# Fitting a minibinder to a charged antitoxin surface

The site on this Xre/MbcA/ParS-like antitoxin toxin-binding domain protein, from the Parcubacteria group, mixes acidic and basic side chains with exposed hydrophobic ones. A binder has to cover the greasy parts without stranding the neighboring charges away from water or a partner. All structures here are modeled, and every verdict on binding is a prediction drawn from them, not a measurement.

Target sequence: MALYLSVRTIMQKNRELLDLLDPLEDVLSFDLTAHLLGVSREQLFKYDALSEDIPSHVEARVRFLNAVCGYLLGAYNDDGIRAWFLRKRVQLDNKSPAGVLSGEWNPDDAKPRAVLKLARQLIS

Starting binder, 87 residues: MTYEQMLRLFRQLSKERLERVLRLLLEAAAEGYEDDYAKPEAPPAGAVDPDGAGPVPEPPKVPYELSPEEWMMVDAIIEVLEEIAAA

In silico complex, binder last:
């Protein structure tokens, strides 16, 4: 009984994460999304197909990227949002947001927080 | 994962989910992938970022060959979609 309810909750969580992941792929492209999440294309296909559980660190990155994109939607269309991630920025030591959000990063790290701060300034 | 395991898993997915994954796999096979987002090519002339960071170069695309497992995913998704259509 309790095990069955726990499994249903896990499946619902993964489906809900796809509601956040799908828009990222649609706006940024599949390839840029995989890069930002630090996963291979094959891993991302498997997440989309619910054939692997989305690890908690990938979930945290998905939620972080949705927050960044949420601020950008006030100023940019989809092409503009994607370009925003690719432009080198003085505020990021002449790296792009995609360059900062490479490899092993956590939303609480200083450089990812700087990326979020930069996006947030668009609405202030 | 075996083909039969994929079929069992994919039969639990909506038609819309299956169609999305199939589209993404086939687009990757047809269009290639963008190679390096951290080291873009020289920027095109005239592009301007409102933040003053300069032009935005497009990363180069390279050919993408689907792995054997990715091709198994394509085949399994098509089989499940055919089962749905026949129902």
């Amino acid at each position: 009984m309790a095990l069955y309810l726990s499994v249903r909750t896990i499946m619902q969580k993964n489906r809900e994460l796809l509601d956040l992941l799908d828009p990222l792929e649609d706006v940024l492209s599949f390839d840029l999304t995989a890069h930002l999440l630090g996963v291979s294309r094959e891993q991302l296909f498997k997440y989309d197909a619910l054939s692997e559980d989305i690890p908690s660190h990938v979930e945290a990155r998905v939620r972080f990227l949705n927050a960044v994109c949420g601020y950008l939607l006030g100023a940019y269309n989809d092409d503009g949002i994607r370009a925003w991630f690719l432009r080198k920025r003085v505020q990021l030591d002449n790296k792009s947001p995609a360059g900062v959000l490479s490899g092993e990063w956590n939303p609480d790290d200083a450089k990812p927080r700087a990326v979020l701060k930069l996006a947030r300034q668009l609405i202030s | 994962m075996t083909y039969e395991q994929m079929l069992r898993l994919f039969r639990q997915l909506s038609k819309e989910r299956l169609e999305r994954v199939l589209r993404l796999l086939l687009e990757a096979a047809a269009e290639g992938y963008e190679d390096d987002y951290a080291k873009p090519e020289a920027p095109p002339a005239g592009a301007v970022d409102p933040d003053g960071a300069g032009p935005v170069p497009e990363p180069p695309k390279v050919p993408y060959e689907l792995s054997p497992e990715e091709w198994m995913m394509v085949d399994a998704i098509i089989e499940v979609l055919e089962e749905i259509a026949a129902a």

The binder's second helix sets Arg17 and Arg20 against an acidic patch around target Asp22, and lays Leu24 and Leu25 on target Phe45. A strand then passes target Asp31, and a long loop runs along target Leu86, Arg87 and Arg89.

## The strand and the long loop

Round 1 makes Asp35Pro in the binder's strand, a change predicted to be helpful. The aspartate has no steady contact, whereas proline rests against target Asp31. Nearby, binder Tyr33 trades packing on target Arg41 for a backbone hydrogen bond to it, and Glu34 gains a salt bridge to that arginine while losing its backbone bond to Asp31. Removing a negative charge near Asp31 may help, as may stiffening the backbone. This design becomes the current lead.

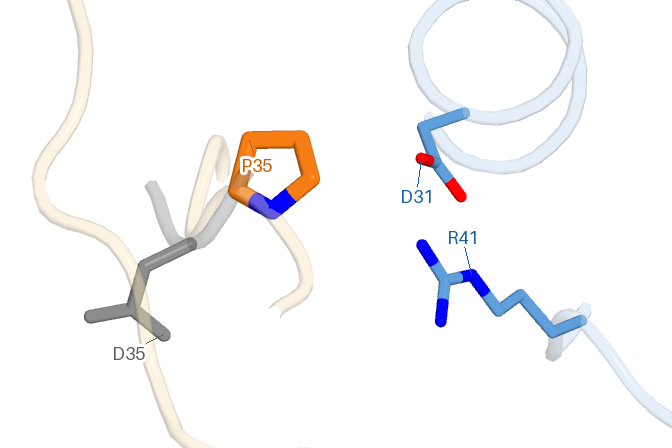
Asp35Pro beside target Asp31 and Arg41, with the old side chain gray, the new one orange and target residues blue. The close-ups each come from a single predicted structure, whose polar contacts are dashed; the description keeps to bonds found in a majority of the models.

In round 2, Pro43Val in the long loop is predicted to be harmless. Either residue only grazes target Lys88, so the proline ring seems dispensable here. A change that makes no difference is not carried forward.

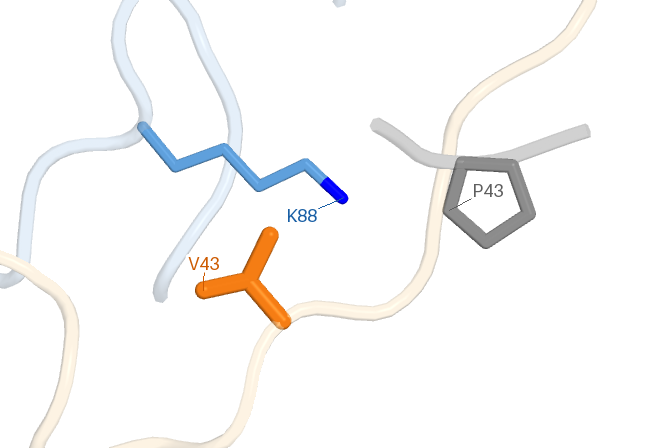
Pro43Val near target Lys88, with the old binder laid onto the new pose.

Asp49Tyr, in round 3, is also predicted to be harmless. This loop aspartate pairs with target Arg87 in the starting model but hardly reaches it in the current lead, so there is probably little to lose. Tyrosine finds no lasting partner.

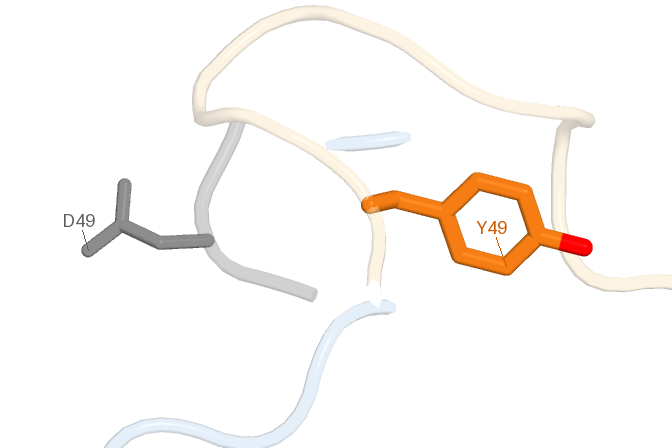
Asp49Tyr, with the old binder superimposed on the new pose.

Round 4 returns to the strand with Glu34Ile, and the prediction is neutral. Glutamate forms a salt bridge with target Arg41 but sits near the like charge of Asp31; isoleucine packs against both. Losing an attraction and a repulsion together may roughly cancel.

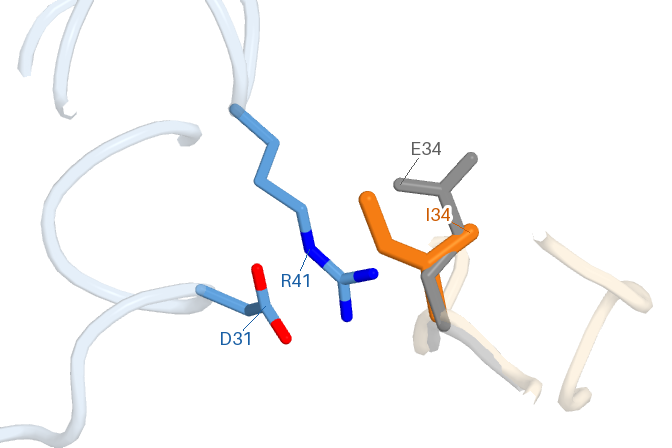
Glu34Ile with target Asp31 and Arg41.

Ala47Gln is predicted to be harmless in round 5. Neither side chain at this loop position holds a steady contact, so the added amide has no evident job.

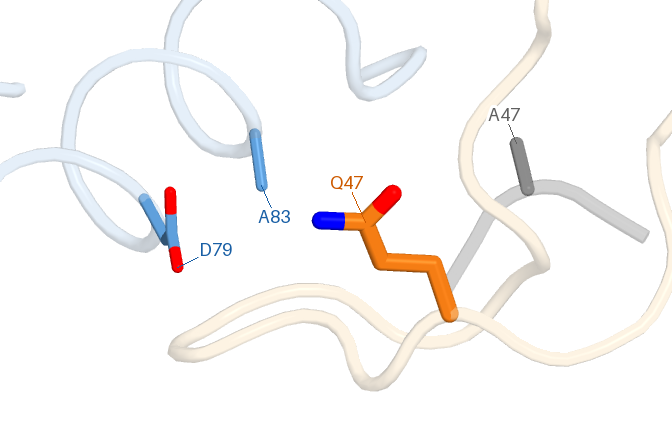
Ala47Gln near target Asp79 and Ala83, with the old binder overlaid on the new pose.

## The loop after the first helix

Round 6 tries Leu13Ala, which is predicted to be harmless. Leucine lies against target Ala49 and Leu50, and alanine loses both contacts. Shedding hydrophobic packing often has a cost, and the contacts do not explain why none appears here. The current lead keeps Leu13.

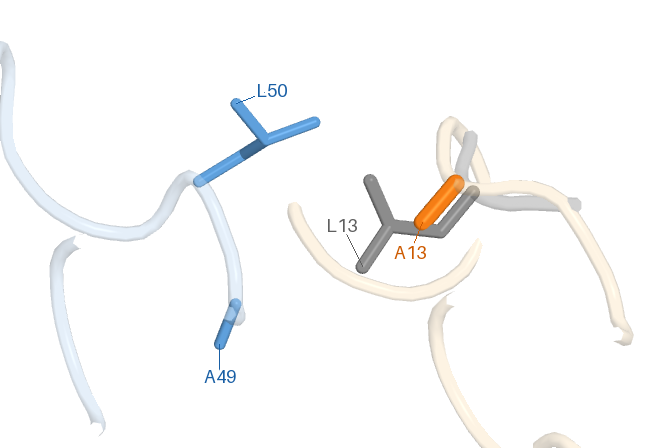
Leu13Ala beside target Ala49 and Leu50.

## Along the long loop

For Pro50His, in round 7, the predicted effect is neutral. Proline just brushes target Arg89 and histidine makes no stable contact, which suggests that this side chain contributes little.

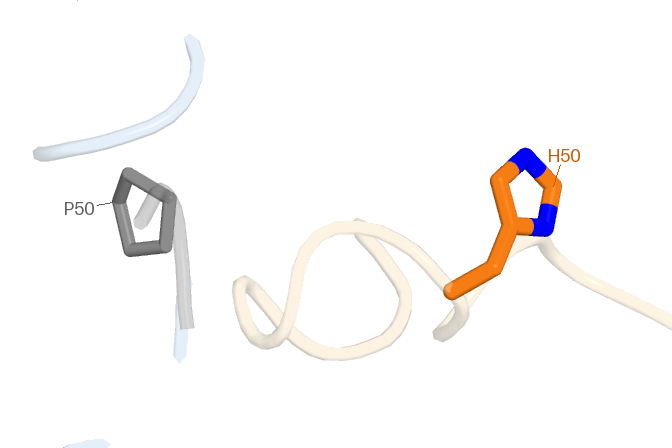
Pro50His, with the old binder laid onto the new pose.

Round 8 pairs Ala38Gln with Pro40Tyr, and together they are predicted to be helpful. Ala38 skims target His35, and glutamine adds only glancing contact with Ser102 and Gly103. Pro40 has no steady partner, but tyrosine settles on target Leu86, a good hydrophobic match for its ring.

Further along, binder Pro43 now packs against target Arg87 and makes a backbone-to-backbone hydrogen bond with Lys88, while binder Pro44 gains a backbone bond to Arg87. The loop appears better seated, though neither change can be credited alone. Both join Pro35 in the current lead.

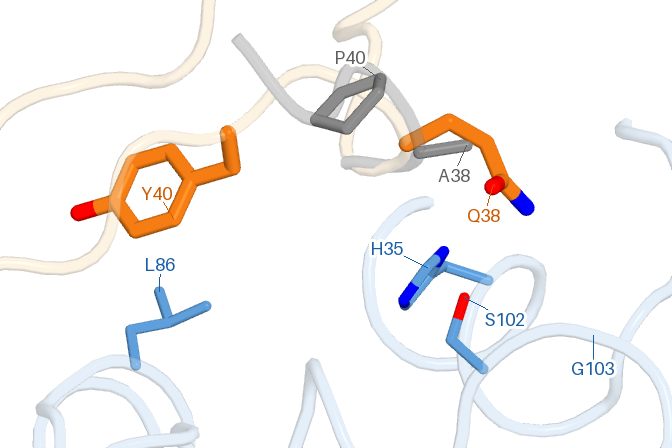
Ala38Gln and Pro40Tyr with target His35, Leu86, Ser102 and Gly103.

## The helical face and the patch around target Tyr76

Ser67Tyr, just before the binder's third helix, is predicted to be harmless in round 9. Serine hydrogen-bonds to target Glu42, and tyrosine packs against it instead. In the long loop, binder Asp51 gains a salt bridge to target Arg89 as backbone bonds to that arginine disappear. It looks like an even trade.

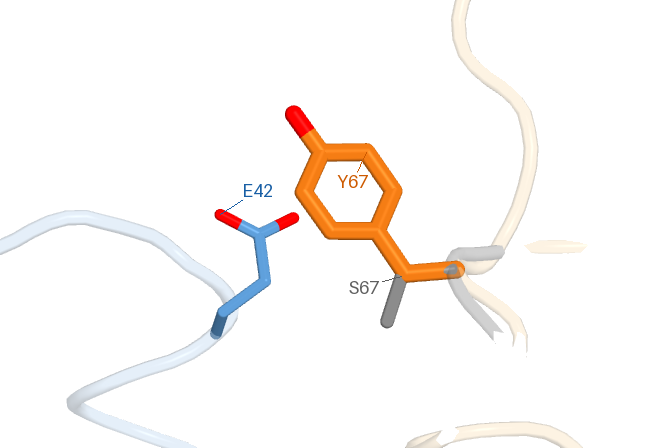
Ser67Tyr next to target Glu42.

Round 10 combines Arg17Leu and Ala53Val, a pair predicted to be very harmful. In the current lead, Arg17 on the second helix lies against target Leu18, forms a salt bridge with Asp22 and hydrogen-bonds to the backbone of Asp48. Binder Ala53, in the long loop, sits on target Tyr76 and Gly80. The variant cannot be placed reliably on the target, so its contacts are unknown. Leucine can make neither of arginine's polar interactions, a plausible cause, but the branched valine could also fit badly.

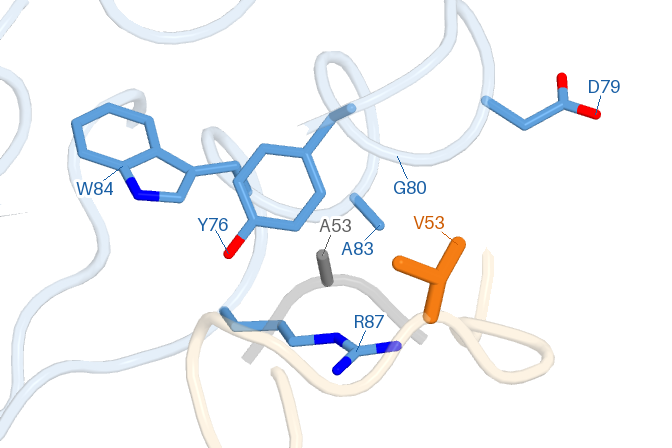
Ala53Val among target Tyr76, Asp79, Gly80, Ala83, Trp84 and Arg87.

Ala53Tyr comes alone in round 11 and is predicted to be harmless. Tyrosine keeps contact with target Tyr76 but not Gly80, and binder Asp51 and Gly52 lose their backbone bonds to target Arg89. Tolerance of so large a residue points suspicion at Arg17Leu in the previous round, although tyrosine is no direct test of valine.

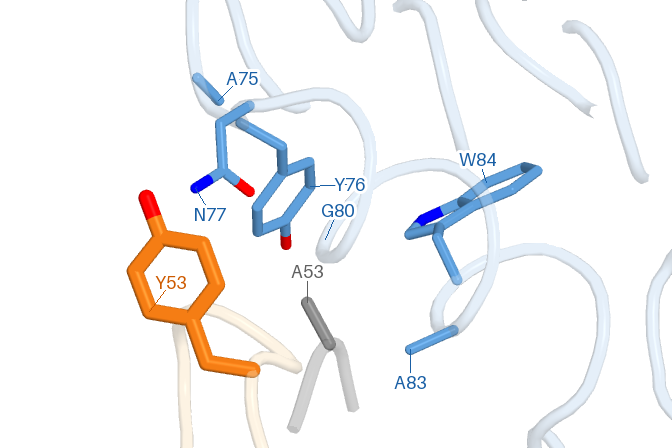
Ala53Tyr with target residues including Tyr76, Gly80 and Trp84.

Round 12 puts Glu70Ser into the third helix, with a neutral prediction. Glutamate packs against target Phe45 and Glu42, despite sharing the latter's charge. Serine gives up that packing and hydrogen-bonds to Glu42, so better electrostatics may offset the smaller contact surface.

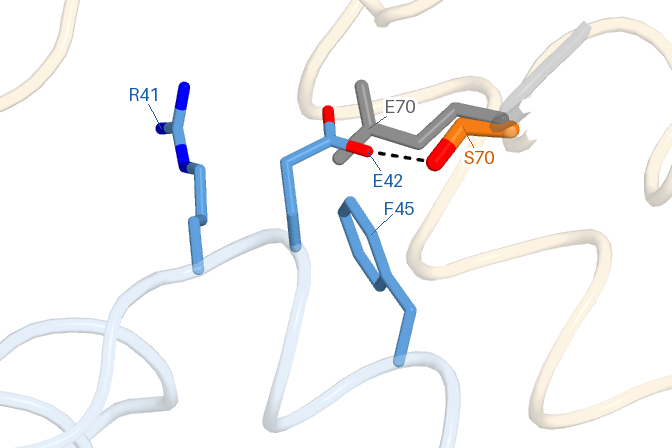
Glu70Ser facing target Arg41, Glu42 and Phe45.

Leu25Thr and Tyr40Val, made together in round 13, are predicted to be harmful. Threonine still touches target Phe45, but offers the ring a smaller, more polar surface than leucine. Valine fails to hold target Leu86, and the contacts that binder Pro43 and Pro44 gained in round 8 vanish. That fits a role for Tyr40 in seating the loop, though the two changes are not separated. The current lead retains Leu25 and Tyr40.

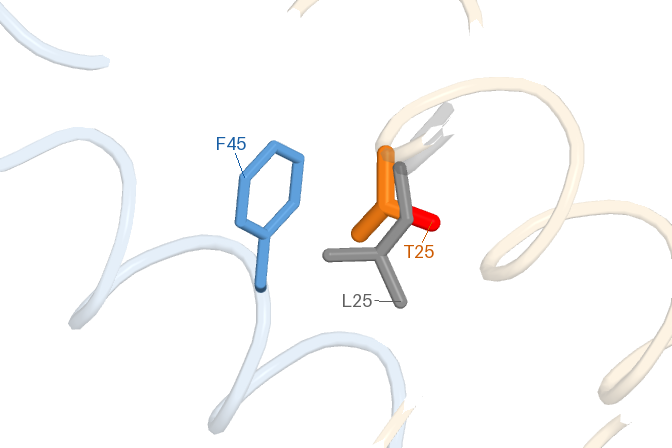
Leu25Thr against target Phe45.

## The basic stretch from target Arg87 to Arg89

In round 14, Pro44Tyr is predicted to be harmless. The binder loop keeps its backbone hydrogen bond to target Arg87, and the ring adds packing against Lys88 and Asn94. These flexible, polar partners may offer little reward for being covered.

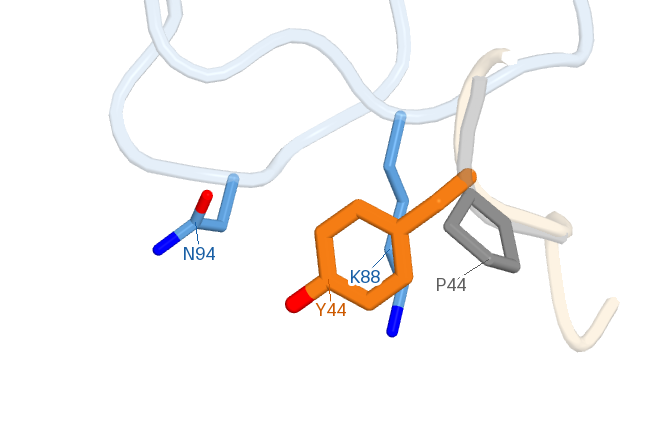
Pro44Tyr alongside target Lys88 and Asn94.

Round 15 brings Gly52Gln, predicted to make no real difference. Glycine's backbone bonds to target Arg89, whereas glutamine has no steady contact. Binder Asp51 also loses its bond to Arg89, and Ala53 leaves target Tyr76 and Gly80. This part of the loop seems to bear little load.

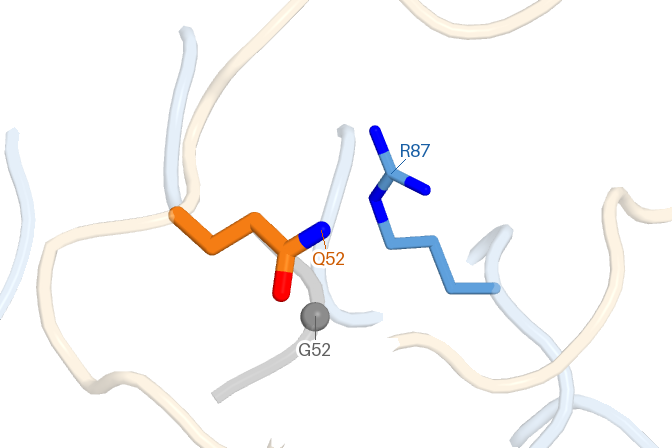
Gly52Gln near target Arg87, with the old binder superimposed on the new pose.

Asp51His, the change in round 16, is likewise predicted to be harmless. Aspartate touches target Leu122 and bonds through its backbone to Arg89; histidine makes a backbone bond to target Tyr76 instead. The loop apparently has more than one acceptable arrangement.

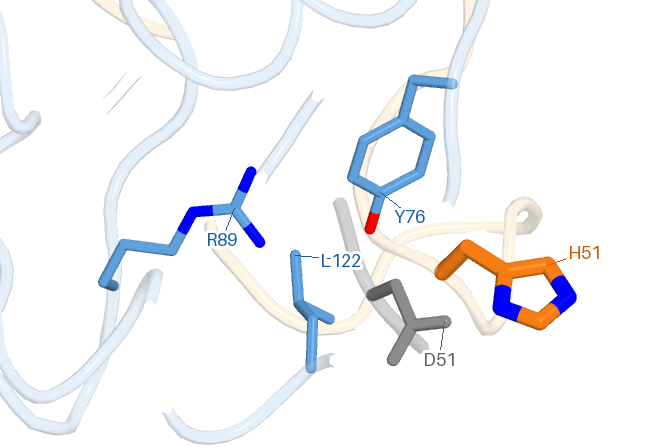
Asp51His with target Tyr76, Arg89 and Leu122.

Round 17 introduces Asp51Arg and Gly54Lys, and the pair is predicted to be harmless. Arg51 gives up the aspartate's contacts and only grazes target Tyr76, while Lys54 preserves glycine's backbone bond to target Arg87. Positive charge might be expected to hurt beside a basic stretch, but these long side chains can perhaps keep their tips in water.

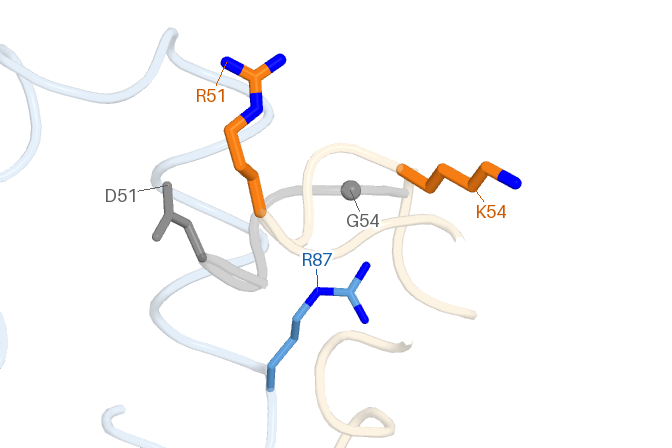
Asp51Arg and Gly54Lys near target Arg87.

In round 18, Pro35Glu with Ala42Met is predicted to be very harmful. In the loop, Ala42 only skims the target, whereas methionine packs against target Ala83, Leu86 and Arg87 and pairs its backbone with those of Leu86 and Lys88. In the strand, Glu35 loses proline's contact with target Asp31, and binder Tyr33 loses its backbone bond to target Arg41. Restoring an acid near Asp31 plausibly undoes the gain of round 1. Methionine may also disturb the loop, since binder Pro43 no longer packs against target Arg87, so the blame cannot be assigned.

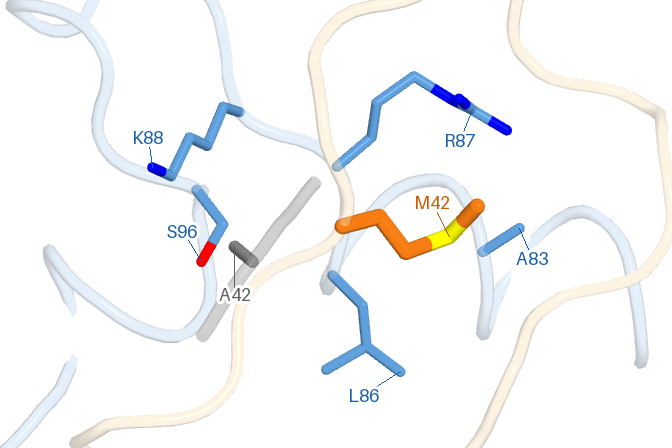
Ala42Met with target Ala83, Leu86, Arg87, Lys88 and Ser96.

## The whole interface

The best design is the lead from round 8, carrying Asp35Pro, Ala38Gln and Pro40Tyr. Its interface is confidently modeled and predicted to be far better than that of the start.

Final sequence: MTYEQMLRLFRQLSKERLERVLRLLLEAAAEGYEPDYQKYEAPPAGAVDPDGAGPVPEPPKVPYELSPEEWMMVDAIIEVLEEIAAA

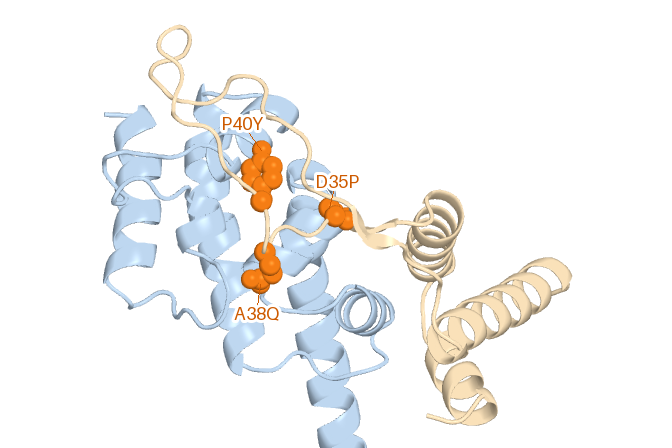
The final complex, with the target pale blue, the binder pale orange and the changed side chains as orange spheres.

The predictions favor a binder that matches each patch in turn. On the second helix, that means Arg17 and Arg20 facing the acidic patch of target Asp22, Glu25 and Asp26, with Leu24 and Leu25 covering target Phe45. Positions 17 and 25 are tested only in paired changes, and the case for 20 and 24 rests on modeled contacts alone.

The clearest single preference is for proline over an acid at binder position 35, beside target Asp31. In the loop, the predictions favor Gln38 together with Tyr40, whose ring joins binder Tyr37 on target Leu86 while the following backbone bonds to target Arg87 and Lys88.

They disfavor the combinations that remove the charge of Arg17, shrink Leu25 and Tyr40, or return an acid to position 35. Most changes tried from binder position 43 to 54 are tolerated, but none is rewarded, so added bulk or contact there is not in itself expected to improve binding.